Substitutions in a minibinder against a Cytophagales four-helix bundle protein

Target sequence: MATITEITDLKTWRLARELNQDVFKVILSNESIKDFALKDQINRSCGSVMDNIAEGFGRGGNKEFINFLGFSLGSLSEVESQLFRAIDRDYISNKDYELISDKVKNLRPMIISFSNYLRNSGFKGPKWKVEEPEGIYTKPKNQNPELKNQNLKPGTVNPHPKTLN

Starting binder, 72 residues: MEEMLKELKKLLEELLGPEEAEEMFEEIKKEMKEIYDKLQKNAGEDPEIAEEAFQVAFHYFMRRLREYFEKQ

The two are predicted to dock like this:
């Protein structure tokens, strides 16, 4: 019955974290796998599954969260594709492939269901709302000021500044 | 559920005073029950995930509600 207030409360995020742990244990930490490009790719894709859930939650609105859950689903599909490359190249055993693939298969419908339920959970405050969710019937059209719409230029954060000299 | 309704009532009393809070509380409570019942009816075998989605949406709504009245 706990209220959701942190990303660690989210089952989707927790399962994404477990996926990342499995990929690290099975693939990233395996020094006999010399395909560093594939390791880098799957590390980024797995991280993005987890991080997009966290960022979506932090954006503070159902529609924003749904949007980022879509990005997470895309990254999850990348992981699935990369796992096929790993098994096809004999980098991982069938047993290890099934371990990770089962988490992908469980996480995908969970994210989809969560996203659909968020879409159907819009609270409106029916009597005193006129125009839109943050709209105030007596106030100026308040753009949702604080979801603190940071001036995120292209809508992404630049997490690592390899662009700096 | 009951915890969320307690939080809502406490917030509204803080923001509006008891008379206006009670009126708005009953209206929002009705909306919460309608959304919750619809989600659980459609949850099938996913009642836990539907519950989490409801709680997230409530969390965001509580924040919007506070922001709305603090700007007044």
């Amino acid at each position: 019955m706990a209220t959701i207030t942190e990303i660690t409360d989210l089952k989707t995020w927790r399962l994404a974290r477990e996926l990342n742990q499995d990929v690290f244990k099975v693939i990233l930490s395996n020094e006999s796998i010399k395909d560093f490009a594939l390791k880098d790719q799957i590390n980024r894709s797995c991280g993005s599954v987890m991080d997009n859930i966290a960022e979506g939650f932090g954006r503070g609105g159902n529609k924003e969260f749904i949007n980022f859950l879509g990005f997470s689903l895309g990254s999850l599909s990348e992981v699935e594709s990369q796992l096929f490359r790993a098994i096809d190249r004999d980098y991982i055993s069938n047993k290890d492939y099934e371990l990770i693939s089962d988490k992908v298969k469980n996480l995908r419908p969970m994210i989809i269901s969560f996203s659909n339920y968020l879409r159907n959970s819009g609270f409106k405050g029916p009597k005193w709302k006129v125009e839109e969710p943050e709209g105030i019937y007596t106030k100026p059209k308040n753009q949702n000021p604080e979801l603190k719409n940071q001036n995120l230029k292209p809508g992404t954060v630049n997490p690592h500044p390899k662009t700096l000299n | 559920m009951e915890e969320m309704l307690k939080e809502l009532k406490k917030l509204l009393e803080e923001l509006l005073g008891p008379e206006e809070a009670e009126e708005m509380f009953e209206e929002i409570k009705k909306e919460m029950k309608e959304i919750y019942d619809k989600l659980q009816k459609n949850a099938g075998e996913d009642p836990e995930i539907a519950e989490e989605a409801f709680q997230v949406a409530f969390h965001y709504f509580m924040r919007r509600l506070r922001e709305y009245f603090e700007k007044q």

The site combines the target's N-terminal stretch around I4 and K11, a patch from F57 to F65, the helical segment from M110 to N120, and the loop that follows, including F123 and W128. The binder meets it with helix 2, helix 3 and the loop between them. All structures and binding effects here are computed, and none is measured. Each candidate is built on and compared with the baseline, the best design so far.

Should the binder carry Y60Q/K71H, its predicted affinity falls. Y60, in helix 3, hydrogen bonds to the backbone of target F57 and lies against F57, G60, G61, N62 and F65. Glutamine keeps the hydrogen bond but packs only against G60. Position 71 has no lasting contact either way, so the lost ring is the likelier cause: glycines leave backbone exposed, which a flat aromatic side chain covers well.

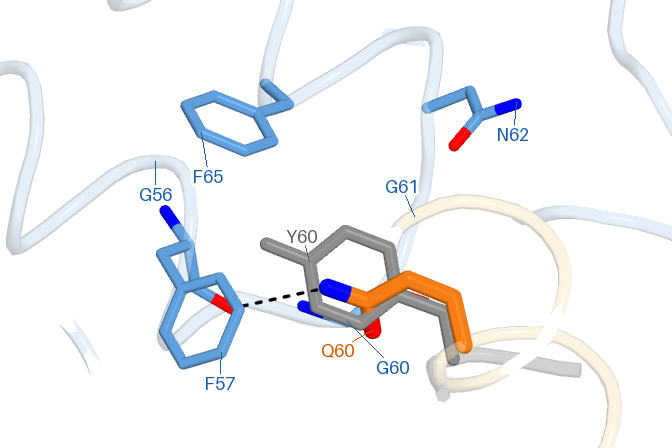
Y60Q beside target F57, G60, G61, N62 and F65, with the old side chain in gray, the new one in orange and target residues in blue. Here and below, any dashes link polar atoms that lie close in one sampled model; the text counts only contacts that most of the models share.

E27L/E48Q is worth a look, because it barely moves predicted binding. In helix 2, E27 only grazes target P126, K127 and W128, while leucine settles against P126. In helix 3, E48 forms a salt bridge with target K11, and neutral glutamine merely brushes K11 and R14. Either both changes matter little or they offset each other.

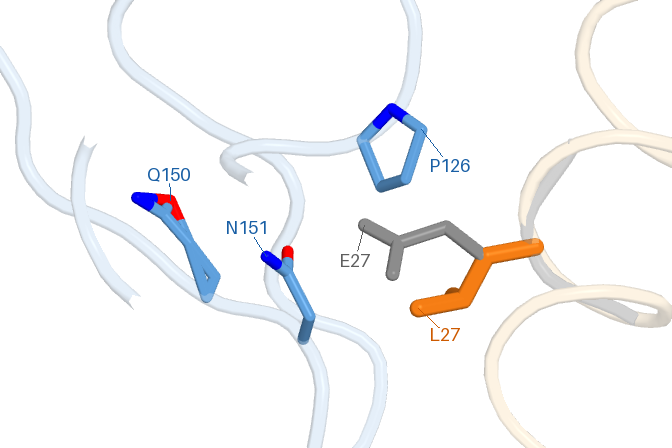
E27L near target P126, Q150 and N151, with the old binder superposed on the new pose.

With A53L/Y68M, predicted affinity drops sharply. The model finds no reliable placement for this binder, so its new contacts are unknown. Both positions are in helix 3: in the baseline, A53 nestles against target F114, Y117 and L118, and Y68 rests on W128. Leucine may be too large for the space around alanine, though this pair cannot separate the two substitutions.

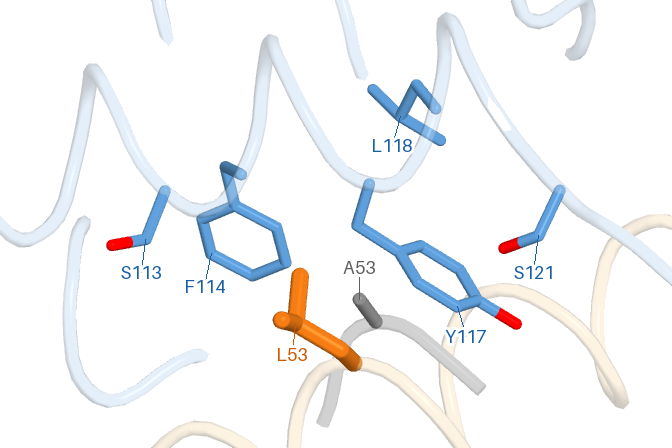
A53L among target S113, F114, Y117, L118 and S121.

Should the binder carry E67A, its affinity is expected to hold steady. Neither side chain at this helix 3 position stays in contact with the target, which may be why the charge is dispensable. Elsewhere, binder D46 stops packing against target Y117, at no apparent cost.

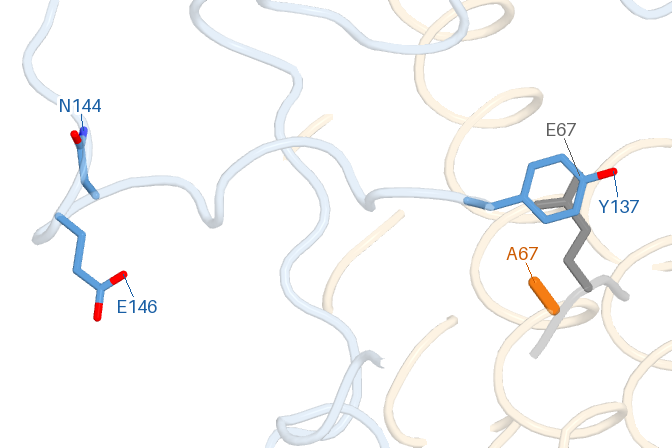
E67A with target Y137, N144 and E146.

I49L merits a look, because it improves predicted binding. Early in helix 3, isoleucine and leucine both touch target K11, M110, S113, F114 and Y117. Leucine branches farther from the backbone and generally suits a helix better, so it may sit more comfortably in this largely hydrophobic patch, although the unchanged neighbors do not establish that. Binder Y68 gains contact with target V130, while M24 leaves target W128 and D46 loses its contacts with target S113 and Y117. I49L enters the baseline.

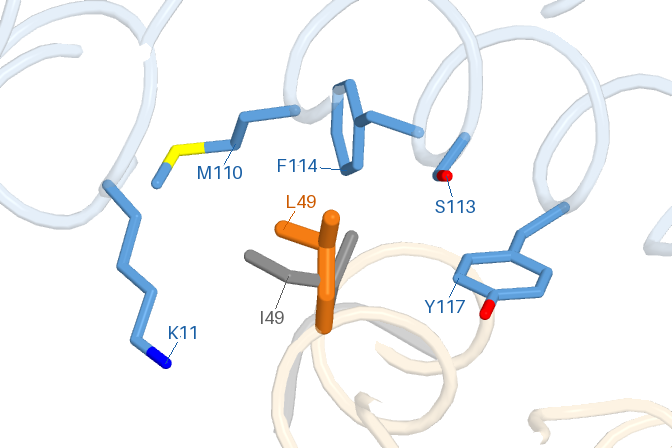
I49L among target K11, M110, S113, F114 and Y117.

The binder is next modified through L49R/A53Y, and its predicted affinity falls steeply. No dependable pose emerges. Arginine would bring a positive charge to the patch that leucine fills, close to target K11, and tyrosine would put a large ring where a methyl group meets target F114, Y117 and L118. Either could disrupt the fit.

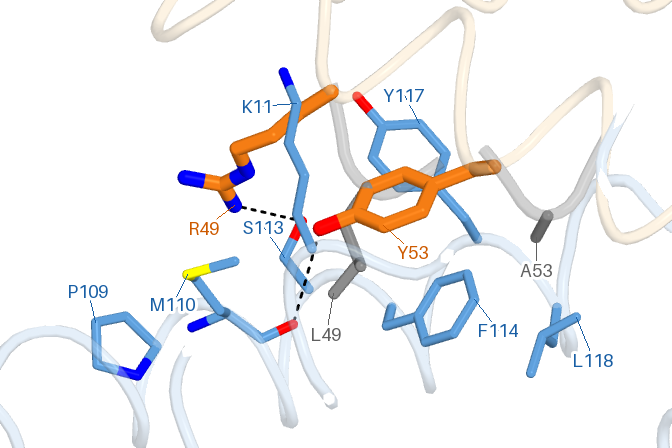
L49R/A53Y with target K11, M110, S113, F114, Y117 and L118.

Should the binder carry A53Y/F61V, its predicted affinity falls far below the baseline. The pose shifts, and Y53 touches target F114 and Y117 but no longer L118. Farther along helix 3, F61 covers target F123, G125 and V130, whereas valine reaches only F123. Binder F54 also loses target F123, and V56 loses target F65, despite new contacts elsewhere, including with target W128. The tyrosine plausibly pries the helix out of place, though the smaller residue at 61 may contribute.

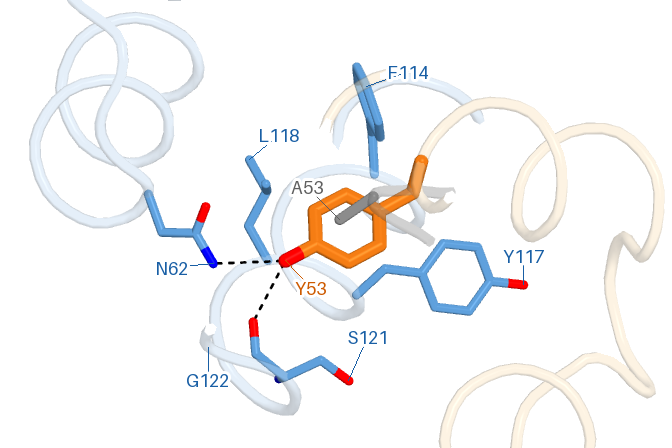
A53Y near target N62, F114, Y117, L118 and S121.

E51Q leaves predicted binding about where it is. This helix 3 position has no persistent target contact as either acid or amide, consistent with a charge that does little for the interface. Binder I28 loses its contact with target P126 without evident penalty.

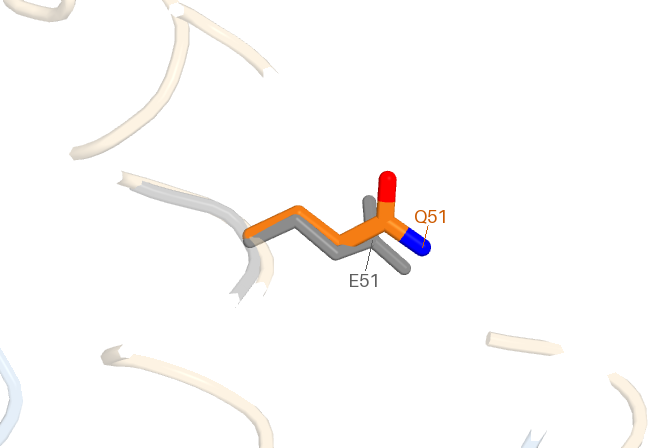
E51Q, with the old binder superposed on the new pose and no target residue close enough to draw.

It is through L39I/A53P that the binder changes next, and its predicted affinity falls heavily. In helix 2, L39 packs against target Y117, N120 and S121, and isoleucine gives up N120. P53 retains alanine's three neighbors, but binder L49 loses target F114 and Y117, and the backbone hydrogen bond from binder A43 to target Y117 disappears. Proline lacks the backbone NH that a helix needs, so it may distort helix 3. Position 53 never changes alone, but leucine, tyrosine and proline there all accompany large predicted losses, suggesting that it needs a small, helix-friendly residue.

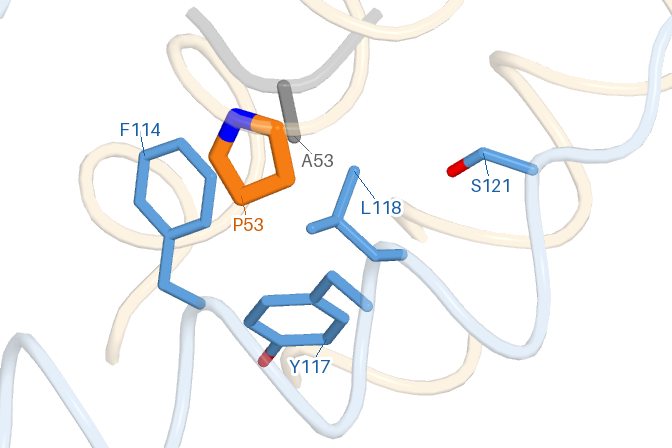
A53P against target F114, Y117, L118 and S121.

Should the binder carry Y68D, its predicted affinity stays much the same. In this baseline Y68 lies against target K129 and V130, while aspartate makes no lasting contact. Binder M24 regains target W128, and the salt bridge from binder E48 to target K11 is lost. The ring at 68 appears expendable, which also points toward position 53 as the source of the earlier A53L/Y68M loss.

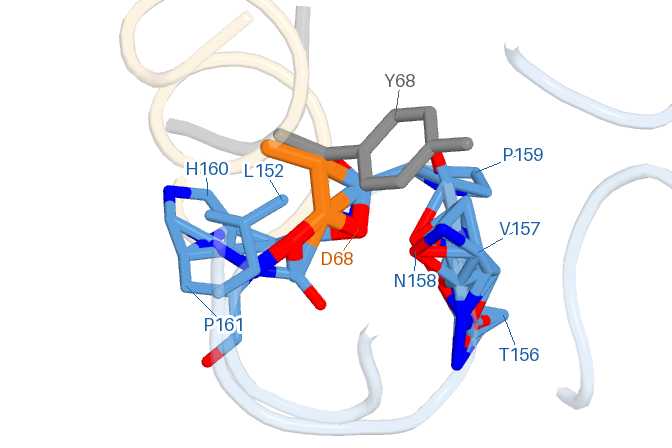
Y68D near target L152 and T156 to P161, with the old binder superposed on the new pose.

L49A is worth a look, because it impairs predicted binding. Alanine still touches target S113, F114 and Y117 but cannot reach K11 or M110. New contacts elsewhere, including a backbone hydrogen bond from binder N42 to target Y117, do not compensate. Alanine is excellent in helices, so helix preference alone cannot account for leucine's advantage; the patch seems to need hydrophobic bulk of the right shape.

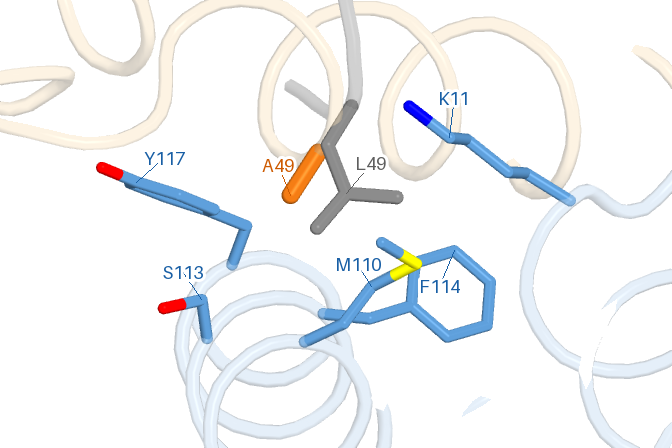
L49A among target K11, M110, S113, F114 and Y117.

When the binder is modified through I35V, its computed affinity holds steady. Valine is one carbon smaller, yet from helix 2 it still packs against target S121 and F123, and binder L65 picks up target W128. A smaller branched hydrophobe appears sufficient here.

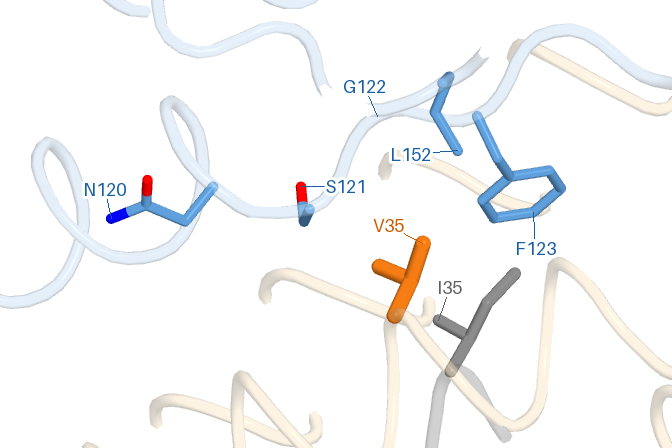
I35V near target N120, S121, G122 and F123.

Should the binder carry L65I, little change in affinity is predicted. L65, in helix 3, touches target V130, and isoleucine lets that contact go, while binder M24 regains target W128. Contacts with this stretch of target loop come and go between candidates, suggesting that they are peripheral.

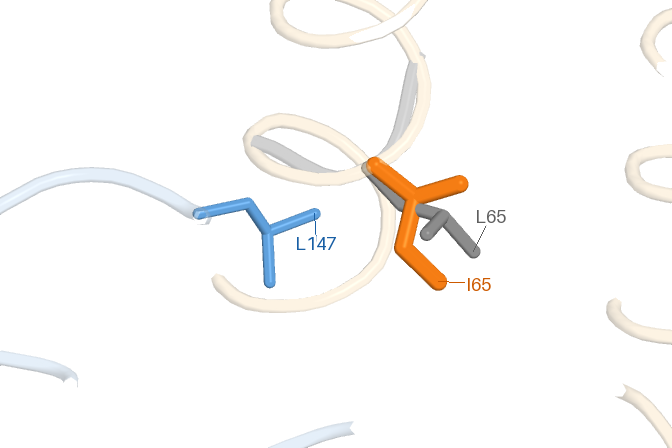
L65I near target L147, with the old binder superposed on the new pose.

Q55E/E67A deserves a look, because it improves predicted binding. In helix 3, glutamine and glutamate at 55 both pack against target I4, and position 67 remains out of contact. Binder H59 loses target T5 and F57, and Y60 loses its packing against F57, so the contacts do not explain the gain. E67A alone was neutral on the earlier baseline, which hints at Q55E, but that substitution is not tested alone. Both enter the baseline.

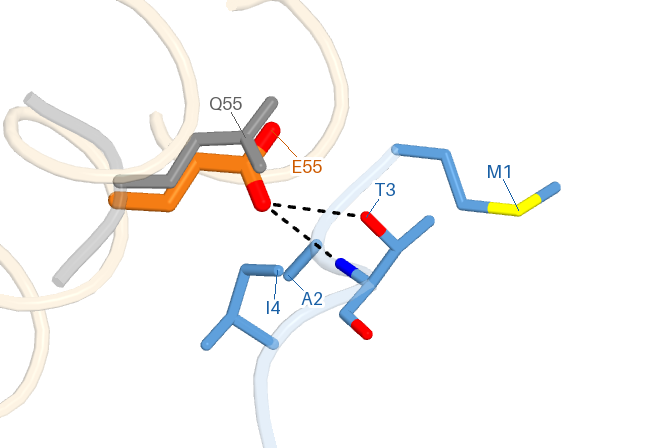
Q55E beside target M1, A2, T3 and I4.

With M24L/L65I, the binder's predicted affinity is essentially unchanged. Leucine at 24, in helix 2, rests on target W128 just as methionine does, so either hydrophobe seems adequate. L65 only skims target V130 in this baseline, leaving little for isoleucine to lose.

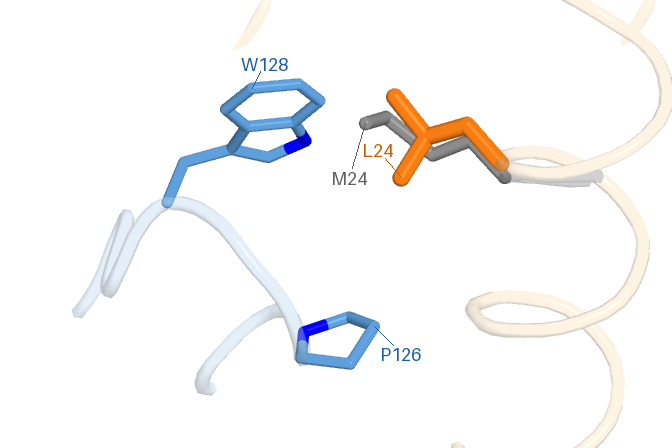
M24L near target P126 and W128.

Should the binder carry E26Q, its affinity is again expected to hold steady. Neither residue at this helix 2 position engages the target consistently, so removing the charge has no obvious interaction to disturb.

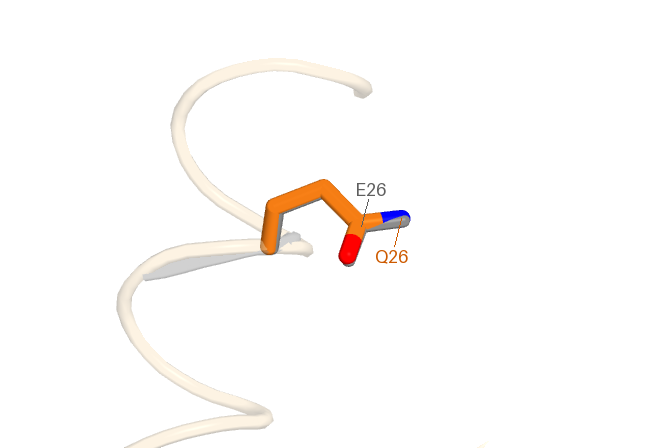
E26Q, with the old binder superposed on the new pose and no target residue near enough to show.

D46E/R63K weakens predicted binding. In this baseline D46, in the loop before helix 3, forms a salt bridge with target K11. The longer glutamate instead hydrogen bonds to target S113 and Y117 and packs against Y117, and binder L49 loses K11 too. In helix 3, R63 just brushes target G60, and lysine makes no stable contact. Binder H59 and Y60 recover their earlier packing, yet this does not rescue the design. Disengagement from K11 is a plausible cause, though the two substitutions are not separated.

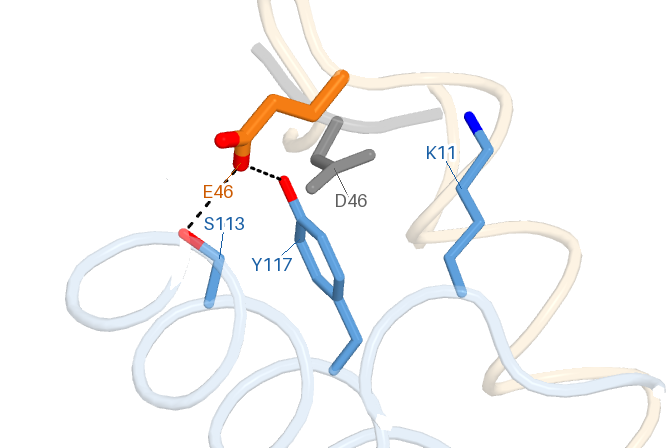
D46E with target K11, S113 and Y117.

It is through V56T that the binder is modified, and its predicted affinity holds steady. V56, in helix 3, sits among target I4, F57, F65 and L118, and threonine keeps all but I4. Its similar branched shape may be why a hydroxyl is tolerated in these hydrophobic surroundings.

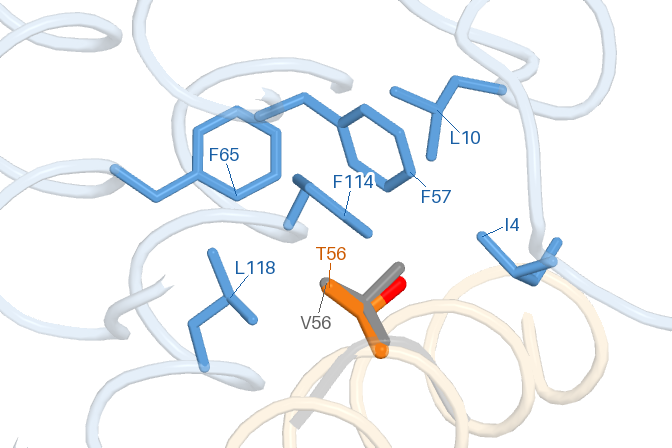
V56T among target I4, L10, F57, F65, F114 and L118.

The best design overall carries I49L/Q55E/E67A. It is predicted to bind better than the starting binder, and its interface is modelled with confidence.

Final sequence: MEEMLKELKKLLEELLGPEEAEEMFEEIKKEMKEIYDKLQKNAGEDPELAEEAFEVAFHYFMRRLRAYFEKQ

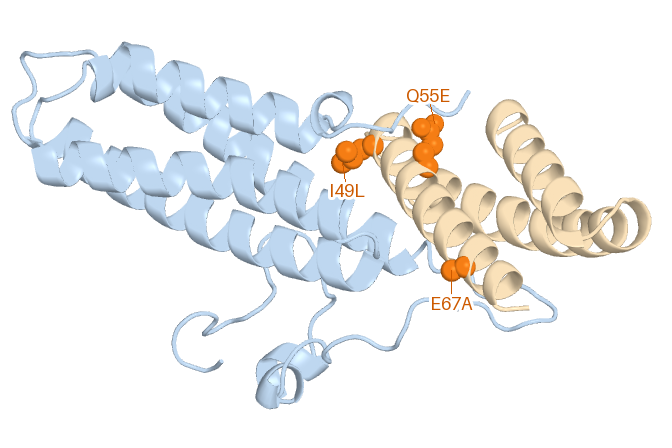
The final complex, with the target in pale blue, the binder in pale orange and the side chains that differ from the start as orange spheres.

The predictions favor a binder whose helix 3 fits closely against target F114, Y117 and L118. Position 49 does best with leucine, ahead of isoleucine or alanine. Position 53 appears to need alanine's small size, and position 60 an aromatic ring across target G60 to F65. Position 56 accepts a compact branched side chain, valine or threonine. Binder M32, I35, F54, A57, F58 and F61 form a hydrophobic bed for target F123, with E31 and R64 hydrogen bonding to the loop backbone, although most of these are not varied.

Among the charged positions, the predictions favor keeping D46 near target K11 together with R63, and pairing E55 with A67. Positions 24, 26, 27, 48, 51, 65 and 68 tolerate the replacements tried. The changes to avoid are bulk or proline at 53, a cavity at 49 and probably a positive charge there, and loss of the ring at 60.